The target is a lipoprotein.

Target sequence: MKKTILLLLILCFSFSGCEKDDICDANTVTTPRLVVTFYDFNNSSVEKTVDNLSIIAEGMEEPITFSGSNLINGSTVSIPLKLDADTTTFRFTLNSGSTNPAALPNEDIIQFNYRRDNIFVSRACGFKTNFTLNGNSPFVHSDAATADGKWMLQVNVKNNIIANENETHLEIFF

Starting minibinder sequence: QEEDDEKLYLQYFQLEGGKVRALRASEEQQKKFAEAEENGEPFTPEEQQEMLKEQIKYQVKEYKQ

Folding the sequences together gives this model.
Amino acid sequence: MKKTILLLLILCFSFSGCEKDDICDANTVTTPRLVVTFYDFNNSSVEKTVDNLSIIAEGMEEPITFSGSNLINGSTVSIPLKLDADTTTFRFTLNSGSTNPAALPNEDIIQFNYRRDNIFVSRACGFKTNFTLNGNSPFVHSDAATADGKWMLQVNVKNNIIANENETHLEIFF
Amino acid sequence: QEEDDEKLYLQYFQLEGGKVRALRASEEQQKKFAEAEENGEPFTPEEQQEMLKEQIKYQVKEYKQ
Repeated sequence: MKKTILLLLILCFSFSGCEKDDICDANTVTTPRLVVTFYDFNNSSVEKTVDNLSIIAEGMEEPITFSGSNLINGSTVSIPLKLDADTTTFRFTLNSGSTNPAALPNEDIIQFNYRRDNIFVSRACGFKTNFTLNGNSPFVHSDAATADGKWMLQVNVKNNIIANENETHLEIFF
Repeated sequence: QEEDDEKLYLQYFQLEGGKVRALRASEEQQKKFAEAEENGEPFTPEEQQEMLKEQIKYQVKEYKQ
């Protein structure tokens, strides 16, 4: 009886030591990424698949990995923005690694310019950041240093308020 | 400890393509948030940025585990 009571007290003490703090649920709203959708320039309502698109941020040694791949083959991508700066620059390489003369790799550069809004979510989740692309010069689109011509024929800001990932923020026509 | 902040934020981009689950706060940070709430003192922009950096460090460390 005394040993059973002692064991129960030890067990209760262990449960008292268990964390009962707020849990940051995996479905909690997170810092959003910039959602890019690609379209056919000659048929601007039709989404267009990029072939082996590689995206690398300035300062990285490797392209960004999405779902275990550093090559995108689809019509949409969601890219992160720097949380410690008001600008983020990416190099977008279409047809990365291709030796096909009809589809050689082509690099474009986009620098995004924005302001950040840090939002307190909860004690367990801390802060998230929303972004708003600047009204003047929300991006600067340039060709790569190799002067291979821009593959992005038009870049358009659809929604400058980046507060979620369930809508397109940027449209790229190629 | 002298960590390269630029390198930390770039490592963050590699976490599922920069898809941040809600950044989990450490127990230490949760205590700081609770104390600030109790005292009615809002965080300055500089404090928010520092806390966000600590959240990213925590997330990167947890992901590598």

All structures and effects on binding described here were predicted computationally, and none was measured.

## Design 1: Q49F

Swapping Q49F into the starting binder weakened predicted binding. Gln49, in the binder's third helix, had formed hydrogen bonds with the target's Arg116 and the backbone of its Leu83. Phenylalanine has no side-chain donor or acceptor and merely rested against the target's Asp84. The loss of those polar links probably explained the decline, and the starting sequence remained the parent, the best design so far.

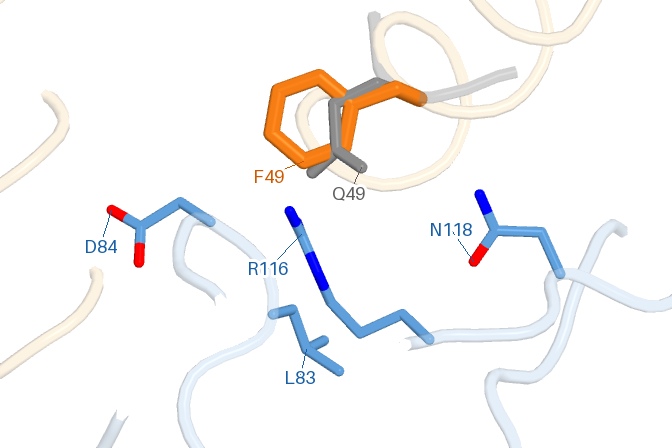
Q49F near the target's Leu83, Asp84, Arg116 and Asn118, with the old side chain in gray, the new one in orange and target residues in blue. Each close-up shows one of several predicted models, with close polar atoms joined by dashes; the text goes by what most predictions agree on, which may be fewer bonds.

## Design 2: E16Q

E16Q ranked better and became the parent. In the first helix, Glu16 had only grazed the target's Arg33 and Thr65, whereas Gln16 hydrogen-bonded to Arg33 through its backbone. Because the bond did not involve the new amide, removing the charge may have helped indirectly, by letting the helix settle differently.

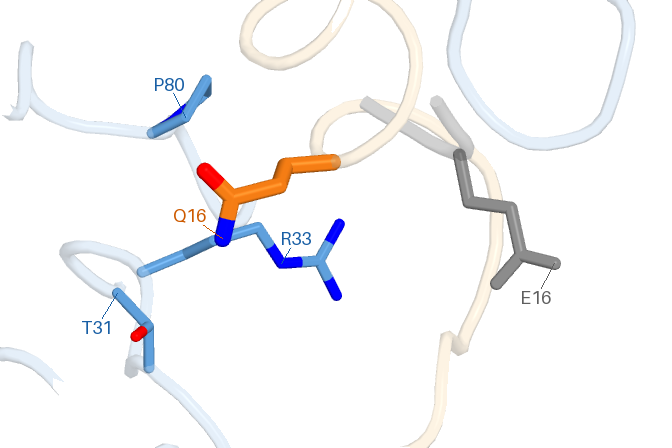
E16Q beside the target's Thr31, Arg33 and Pro80, with the old binder superimposed on the new pose.

## Design 3: F13L

Predicted binding strengthened with F13L, which was carried forward. Phe13, in the first helix, had reached across a largely hydrophobic target patch that included Ala57, Ile64, Thr88 and Phe90. Leucine gave up these contacts but kept Met60, Pro80, Leu81 and Lys82. A smaller footprint was thus preferred, perhaps because a flexible aliphatic chain fitted more easily than a rigid ring.

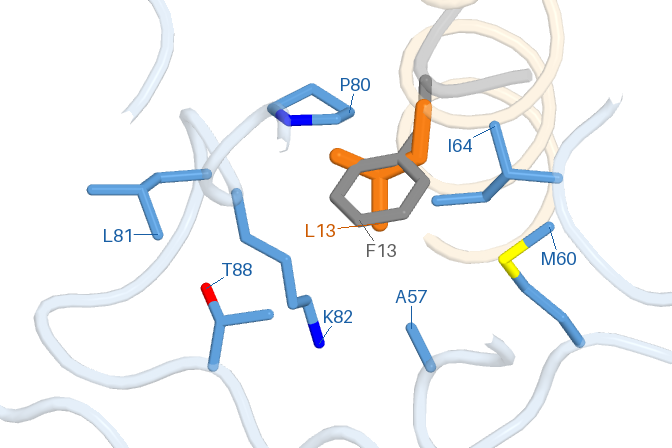
F13L among the target's Ala57, Met60, Ile64, Pro80, Leu81, Lys82 and Thr88.

## Design 4: R21M+L23M+E27P+L52I

The combination R21M+L23M+E27P+L52I ranked better, and all four swaps passed into the new parent. In the binder's first loop, Leu23 had made only glancing contacts, but the longer Met23 nestled against the target's Thr30, Val121, Cys125 and Lys128. Replacing Arg21 sacrificed a salt bridge to the target's Glu165 while removing a positive charge from beside its Arg33.

Position 27, in the second helix, stayed clear of the target, and Ile52, in the third, retained leucine's contacts with the target's Asn118 and Phe127. The binder's Gly18 and Lys19 also gained hydrogen bonds, although Gln16 lost its own. Improved loop packing was a plausible cause, but no single swap could be credited.

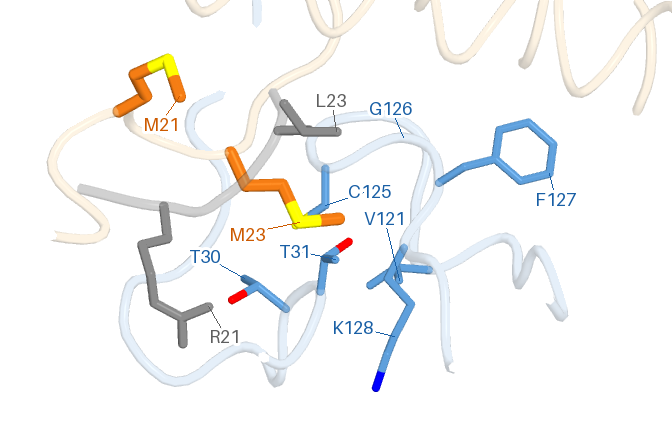
L23M and R21M near the target's Thr30, Val121, Cys125 and Lys128, with the old binder superimposed on the new pose.

## Design 5: L13W+M21R+A22K+P42E

L13W+M21R+A22K+P42E ranked far worse and was discarded. Trp13 spread over much of the patch once covered by phenylalanine, and Arg21 again paired with the target's Glu165 while lying close to its Arg33. The other loop swaps added almost no contact. Meanwhile, the binder's Gly17 and Lys19 lost their hydrogen bonds to the target. Ring bulk or charge repulsion may have displaced this segment, though the two could not be separated.

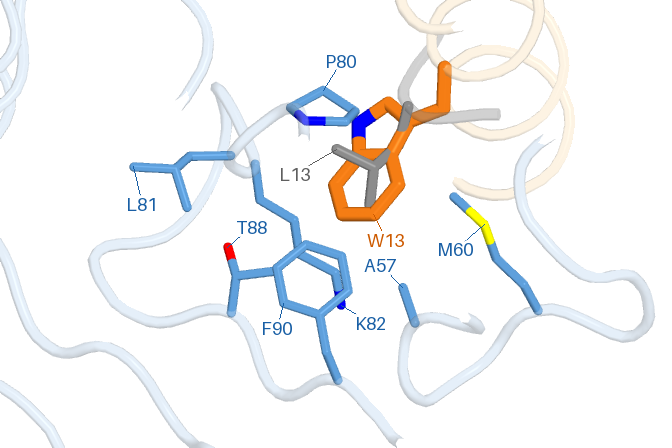
L13W among the target's Ala57, Met60, Pro80, Leu81, Lys82, Thr88 and Phe90.

## Design 6: Q55M

With Q55M, predicted binding was weaker than the parent's. Gln55, in the third helix, had hydrogen-bonded to the backbone of the target's Cys125 and Phe127. Methionine lay against Gly126 and Phe127 without replacing those bonds, and the binder's Met23 lost most of its packing. This stretch of target backbone apparently needed a polar partner.

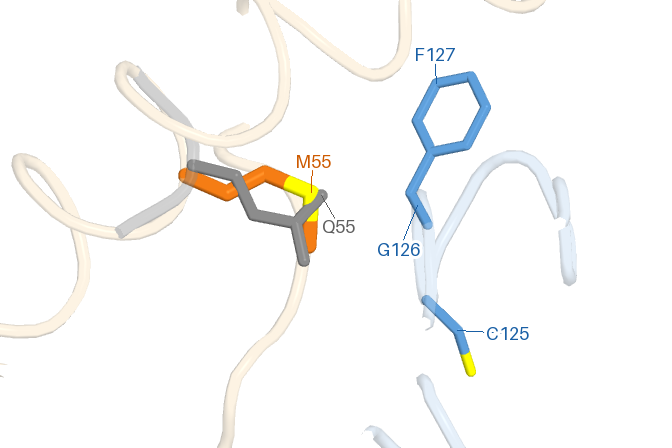
Q55M beside the target's Cys125, Gly126 and Phe127.

## Design 7: Q55F

Q55F, at the same position, ranked far worse. The ring made none of glutamine's hydrogen bonds and only brushed the target's Cys125, while the binder's Met23 came away from the target's Val121, Cys125 and Lys128. Rigid bulk probably compounded the loss of the amide, and Gln55 was retained.

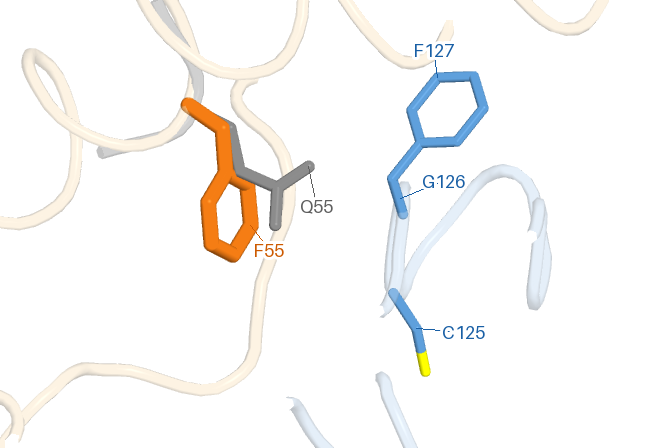
Q55F beside the target's Cys125, Gly126 and Phe127.

## Design 8: L13M

L13M left predicted binding essentially unchanged, so leucine stayed. Methionine preserved the contacts with the target's Pro80, Leu81 and Lys82 and extended to Phe90. The patch appeared to accept either aliphatic side chain, with no reward for the extra reach.

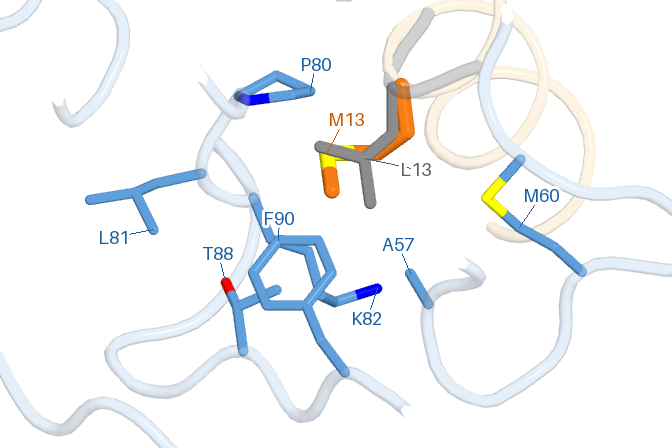
L13M near the target's Pro80, Leu81, Lys82 and Phe90.

## Design 9: G17Q

Predicted binding became much weaker with G17Q. Gly17, near the end of the first helix, had hydrogen-bonded through its backbone to the target's Arg33. Glutamine instead leaned on the target's Thr65, and the binder's Gln14 and Lys19 lost hydrogen bonds to the target's Pro63 and Thr30, respectively. The helix probably approached too closely here to accommodate a side chain of this size.

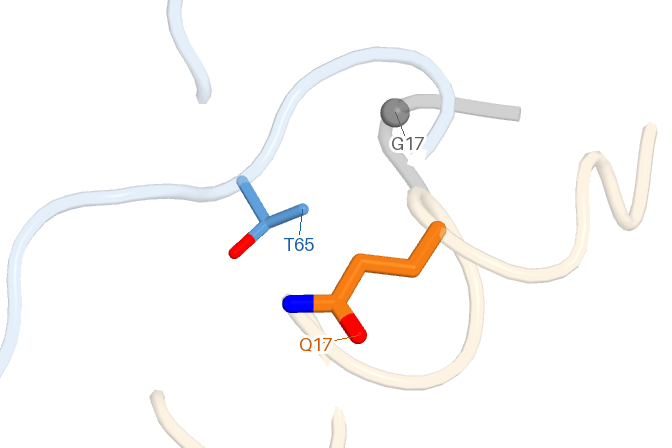
G17Q beside the target's Thr65, with the old binder superimposed on the new pose.

## Design 10: L10S+K19R+R24P+I56H

L10S+K19R+R24P+I56H fell far below the parent in rank. The pose shifted, and in the first helix Ser10 lost most of leucine's contact with the target's Gly59 and Met60. In the loop, Arg19 remained near the target's like-charged Arg33 but lacked lysine's hydrogen bonds and its salt bridge to Glu165. Pro24 gained contact with the target's Cys24, and His56, like isoleucine, touched the target's Leu83. The losses at positions 10 and 19 were both plausible causes, but neither was isolated.

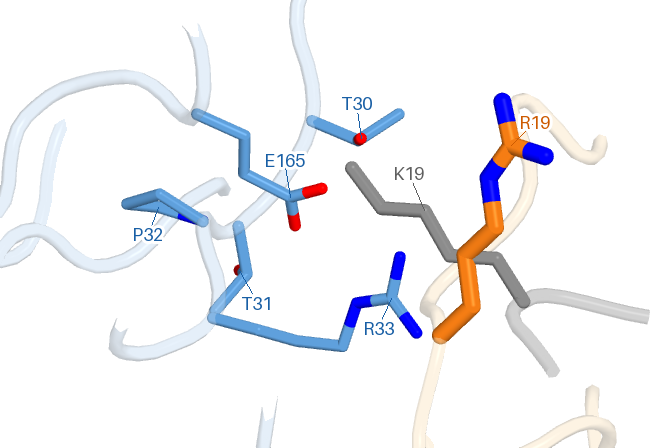
K19R near the target's Thr30, Thr31, Pro32, Arg33 and Glu165.

## Design 11: L13M+L15H+G18Q+Q55I

For L13M+L15H+G18Q+Q55I, predicted binding was far weaker. Met13 had been tolerated alone, position 15 made no lasting target contact, and Gln18 kept glycine's backbone hydrogen bond to the target's Thr65. Ile55, however, forfeited the hydrogen bonds to the target's Cys125 and Phe127, and the binder's Met23 again lost packing. This echoed the earlier swaps at position 55 and made Q55I the leading suspect, without clearing the others.

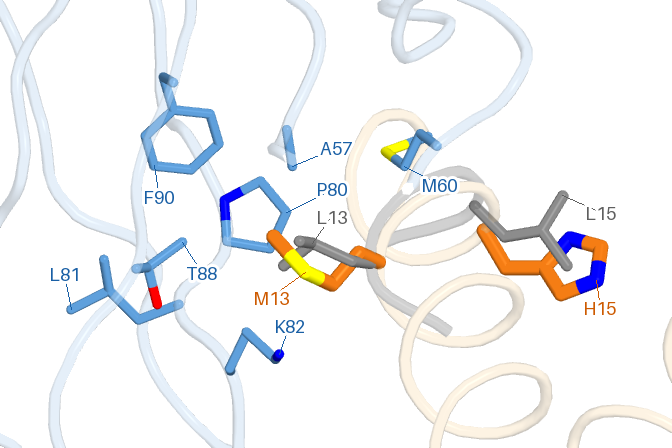
L13M and L15H near the target's Ala57, Pro80, Lys82 and Phe90.

## Design 12: K19L

K19L ranked worse than the parent. From the binder's loop, Lys19 had hydrogen-bonded to the target's Thr30 and the backbone of Thr31, and formed a salt bridge with Glu165. Leucine, shorter and uncharged, found no steady partner. Lysine's polar contacts seemed to outweigh any repulsion from the target's nearby Arg33.

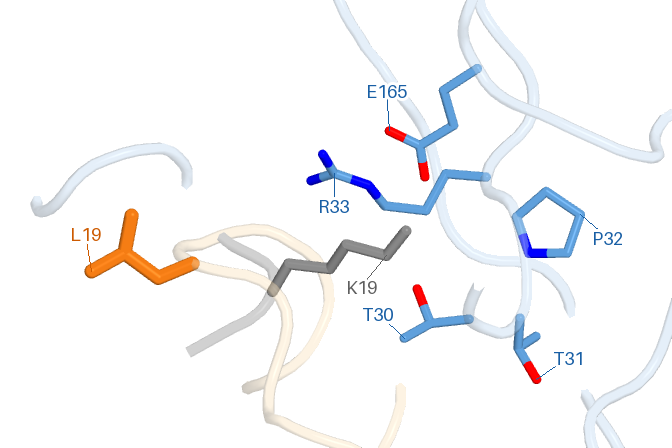
K19L near the target's Thr30, Thr31, Pro32, Arg33 and Glu165.

## Design 13: P27I

P27I made no appreciable difference to the ranking and was not adopted. Pro27, in the second helix, had no persistent contact with the target, whereas isoleucine reached the target's Asp21. A hydrocarbon side chain offers little to a carboxylate, which may explain why the added contact brought no benefit.

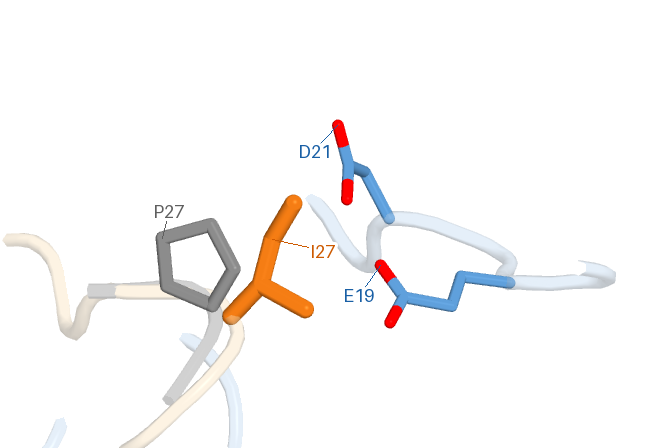
P27I near the target's Glu19 and Asp21.

## Design 14: A25G

A25G led to weaker predicted binding. The backbone of Ala25, in the binder's loop, had hydrogen-bonded to that of the target's Ala124. Glycine carries the same backbone groups, yet the bond disappeared, as did the binder's contacts from Met23 to the target's Val121 and from Gln30 to its Arg123. Glycine's greater conformational freedom probably loosened the loop.

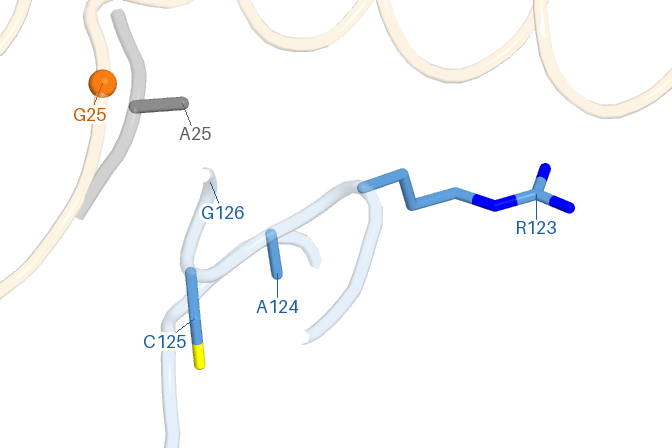
A25G beside the target's Arg123, Ala124, Cys125 and Gly126.

## Design 15: G17N

G17N ranked far worse. Asparagine only skimmed the target's Arg33 and Ser67, and glycine's backbone hydrogen bond was gone. So were the bonds from the binder's Gly18 to the target's Thr65, and from Lys19 to the target's Thr30 and Thr31. As with glutamine, the disruption spread to neighboring residues, supporting the inference that space here was tight.

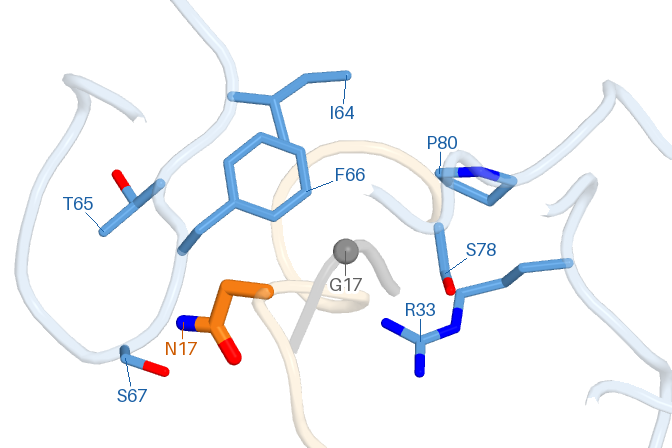
G17N near the target's Arg33, Thr65, Phe66 and Ser67.

## Design 16: Y12F+L13F+P27A+M51W

Y12F+L13F+P27A+M51W also ranked far worse, and the binder could not be placed reliably on the target. In the parent, Tyr12 had touched the target's Leu83, Leu13 its Pro80 to Lys82 segment, and Met51, in the third helix, its Phe127. Larger rings at positions 13 and 51 may have crowded these surfaces, but without a dependable pose the contacts could not explain the result.

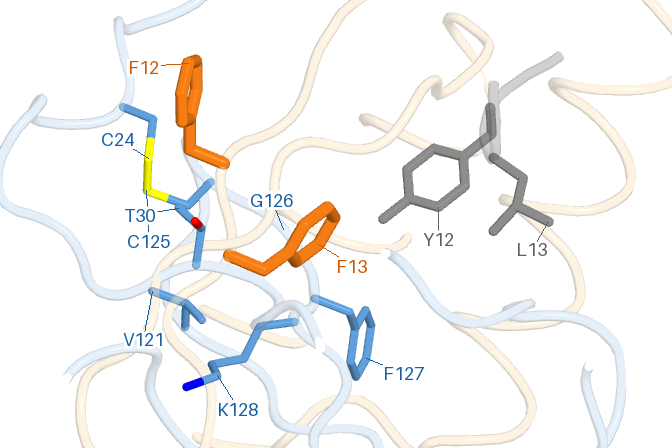
L13F and Y12F, with the variant superimposed on the parent's pose and the target's Cys24, Thr30, Val121, Cys125 and Phe127 among the residues drawn.

## Design 17: Q48M

Predicted binding held about level with Q48M, and the parent was kept. Both glutamine and methionine lay against the target's Phe127 from the third helix. Unlike Gln49 and Gln55, Gln48 made no hydrogen bond to the target, so its amide was probably dispensable.

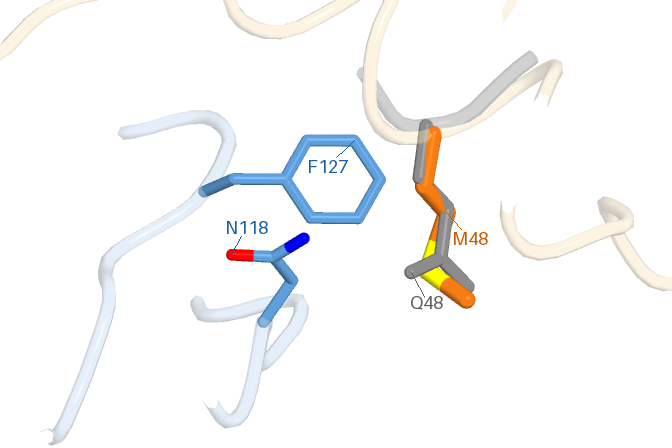
Q48M beside the target's Asn118 and Phe127.

## The final design and the target's preferences

The best design overall was design 4, which carried F13L+E16Q+R21M+L23M+E27P+L52I. It ranked far better than the starting binder, and its interface was predicted with confidence.

Final sequence: QEEDDEKLYLQYLQLQGGKVMAMRASPEQQKKFAEAEENGEPFTPEEQQEMIKEQIKYQVKEYKQ

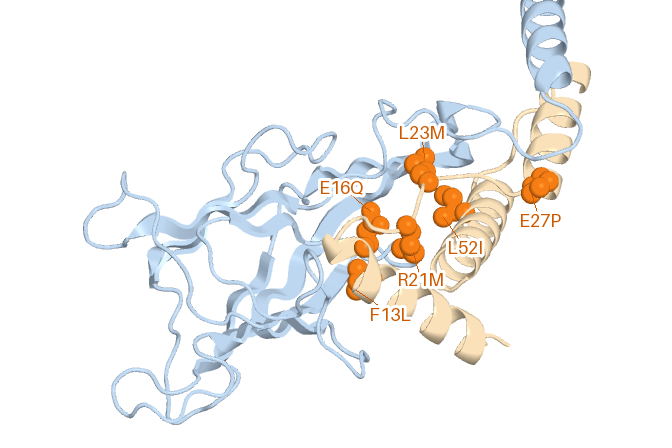
The whole final complex, with the target in pale blue, the binder in pale orange and side chains that differ from the start as orange spheres.

The predictions favored a binder that combined moderate hydrophobic packing with well-placed hydrogen bonds. Against the target's Pro80 to Lys82 segment, binder position 13 did best with leucine or methionine. Met23 supplied packing near the target's Val121 and Cys125, although its benefit was seen only in combination. The binder's Tyr9, Tyr12 and Ile56 covered the target's Leu83, and Phe33, Met51 and Ile52 met its Phe127, but these roles rested mainly on the modelled contacts.

The favored polar anchors were the binder's Gln49, facing the target's Arg116 and Leu83 backbone; Gln55, facing the Cys125 and Phe127 backbone; and Lys19, facing Thr30, Thr31 and Glu165. Glycine was preferred at binder position 17, alanine at 25 and glutamine over glutamate at 16, while positions 27 and 48 tolerated the single swaps tried. The predictions argued against hydrophobic replacements for the polar anchors, aromatic bulk at 13, an added side chain at 17 and extra flexibility at 25.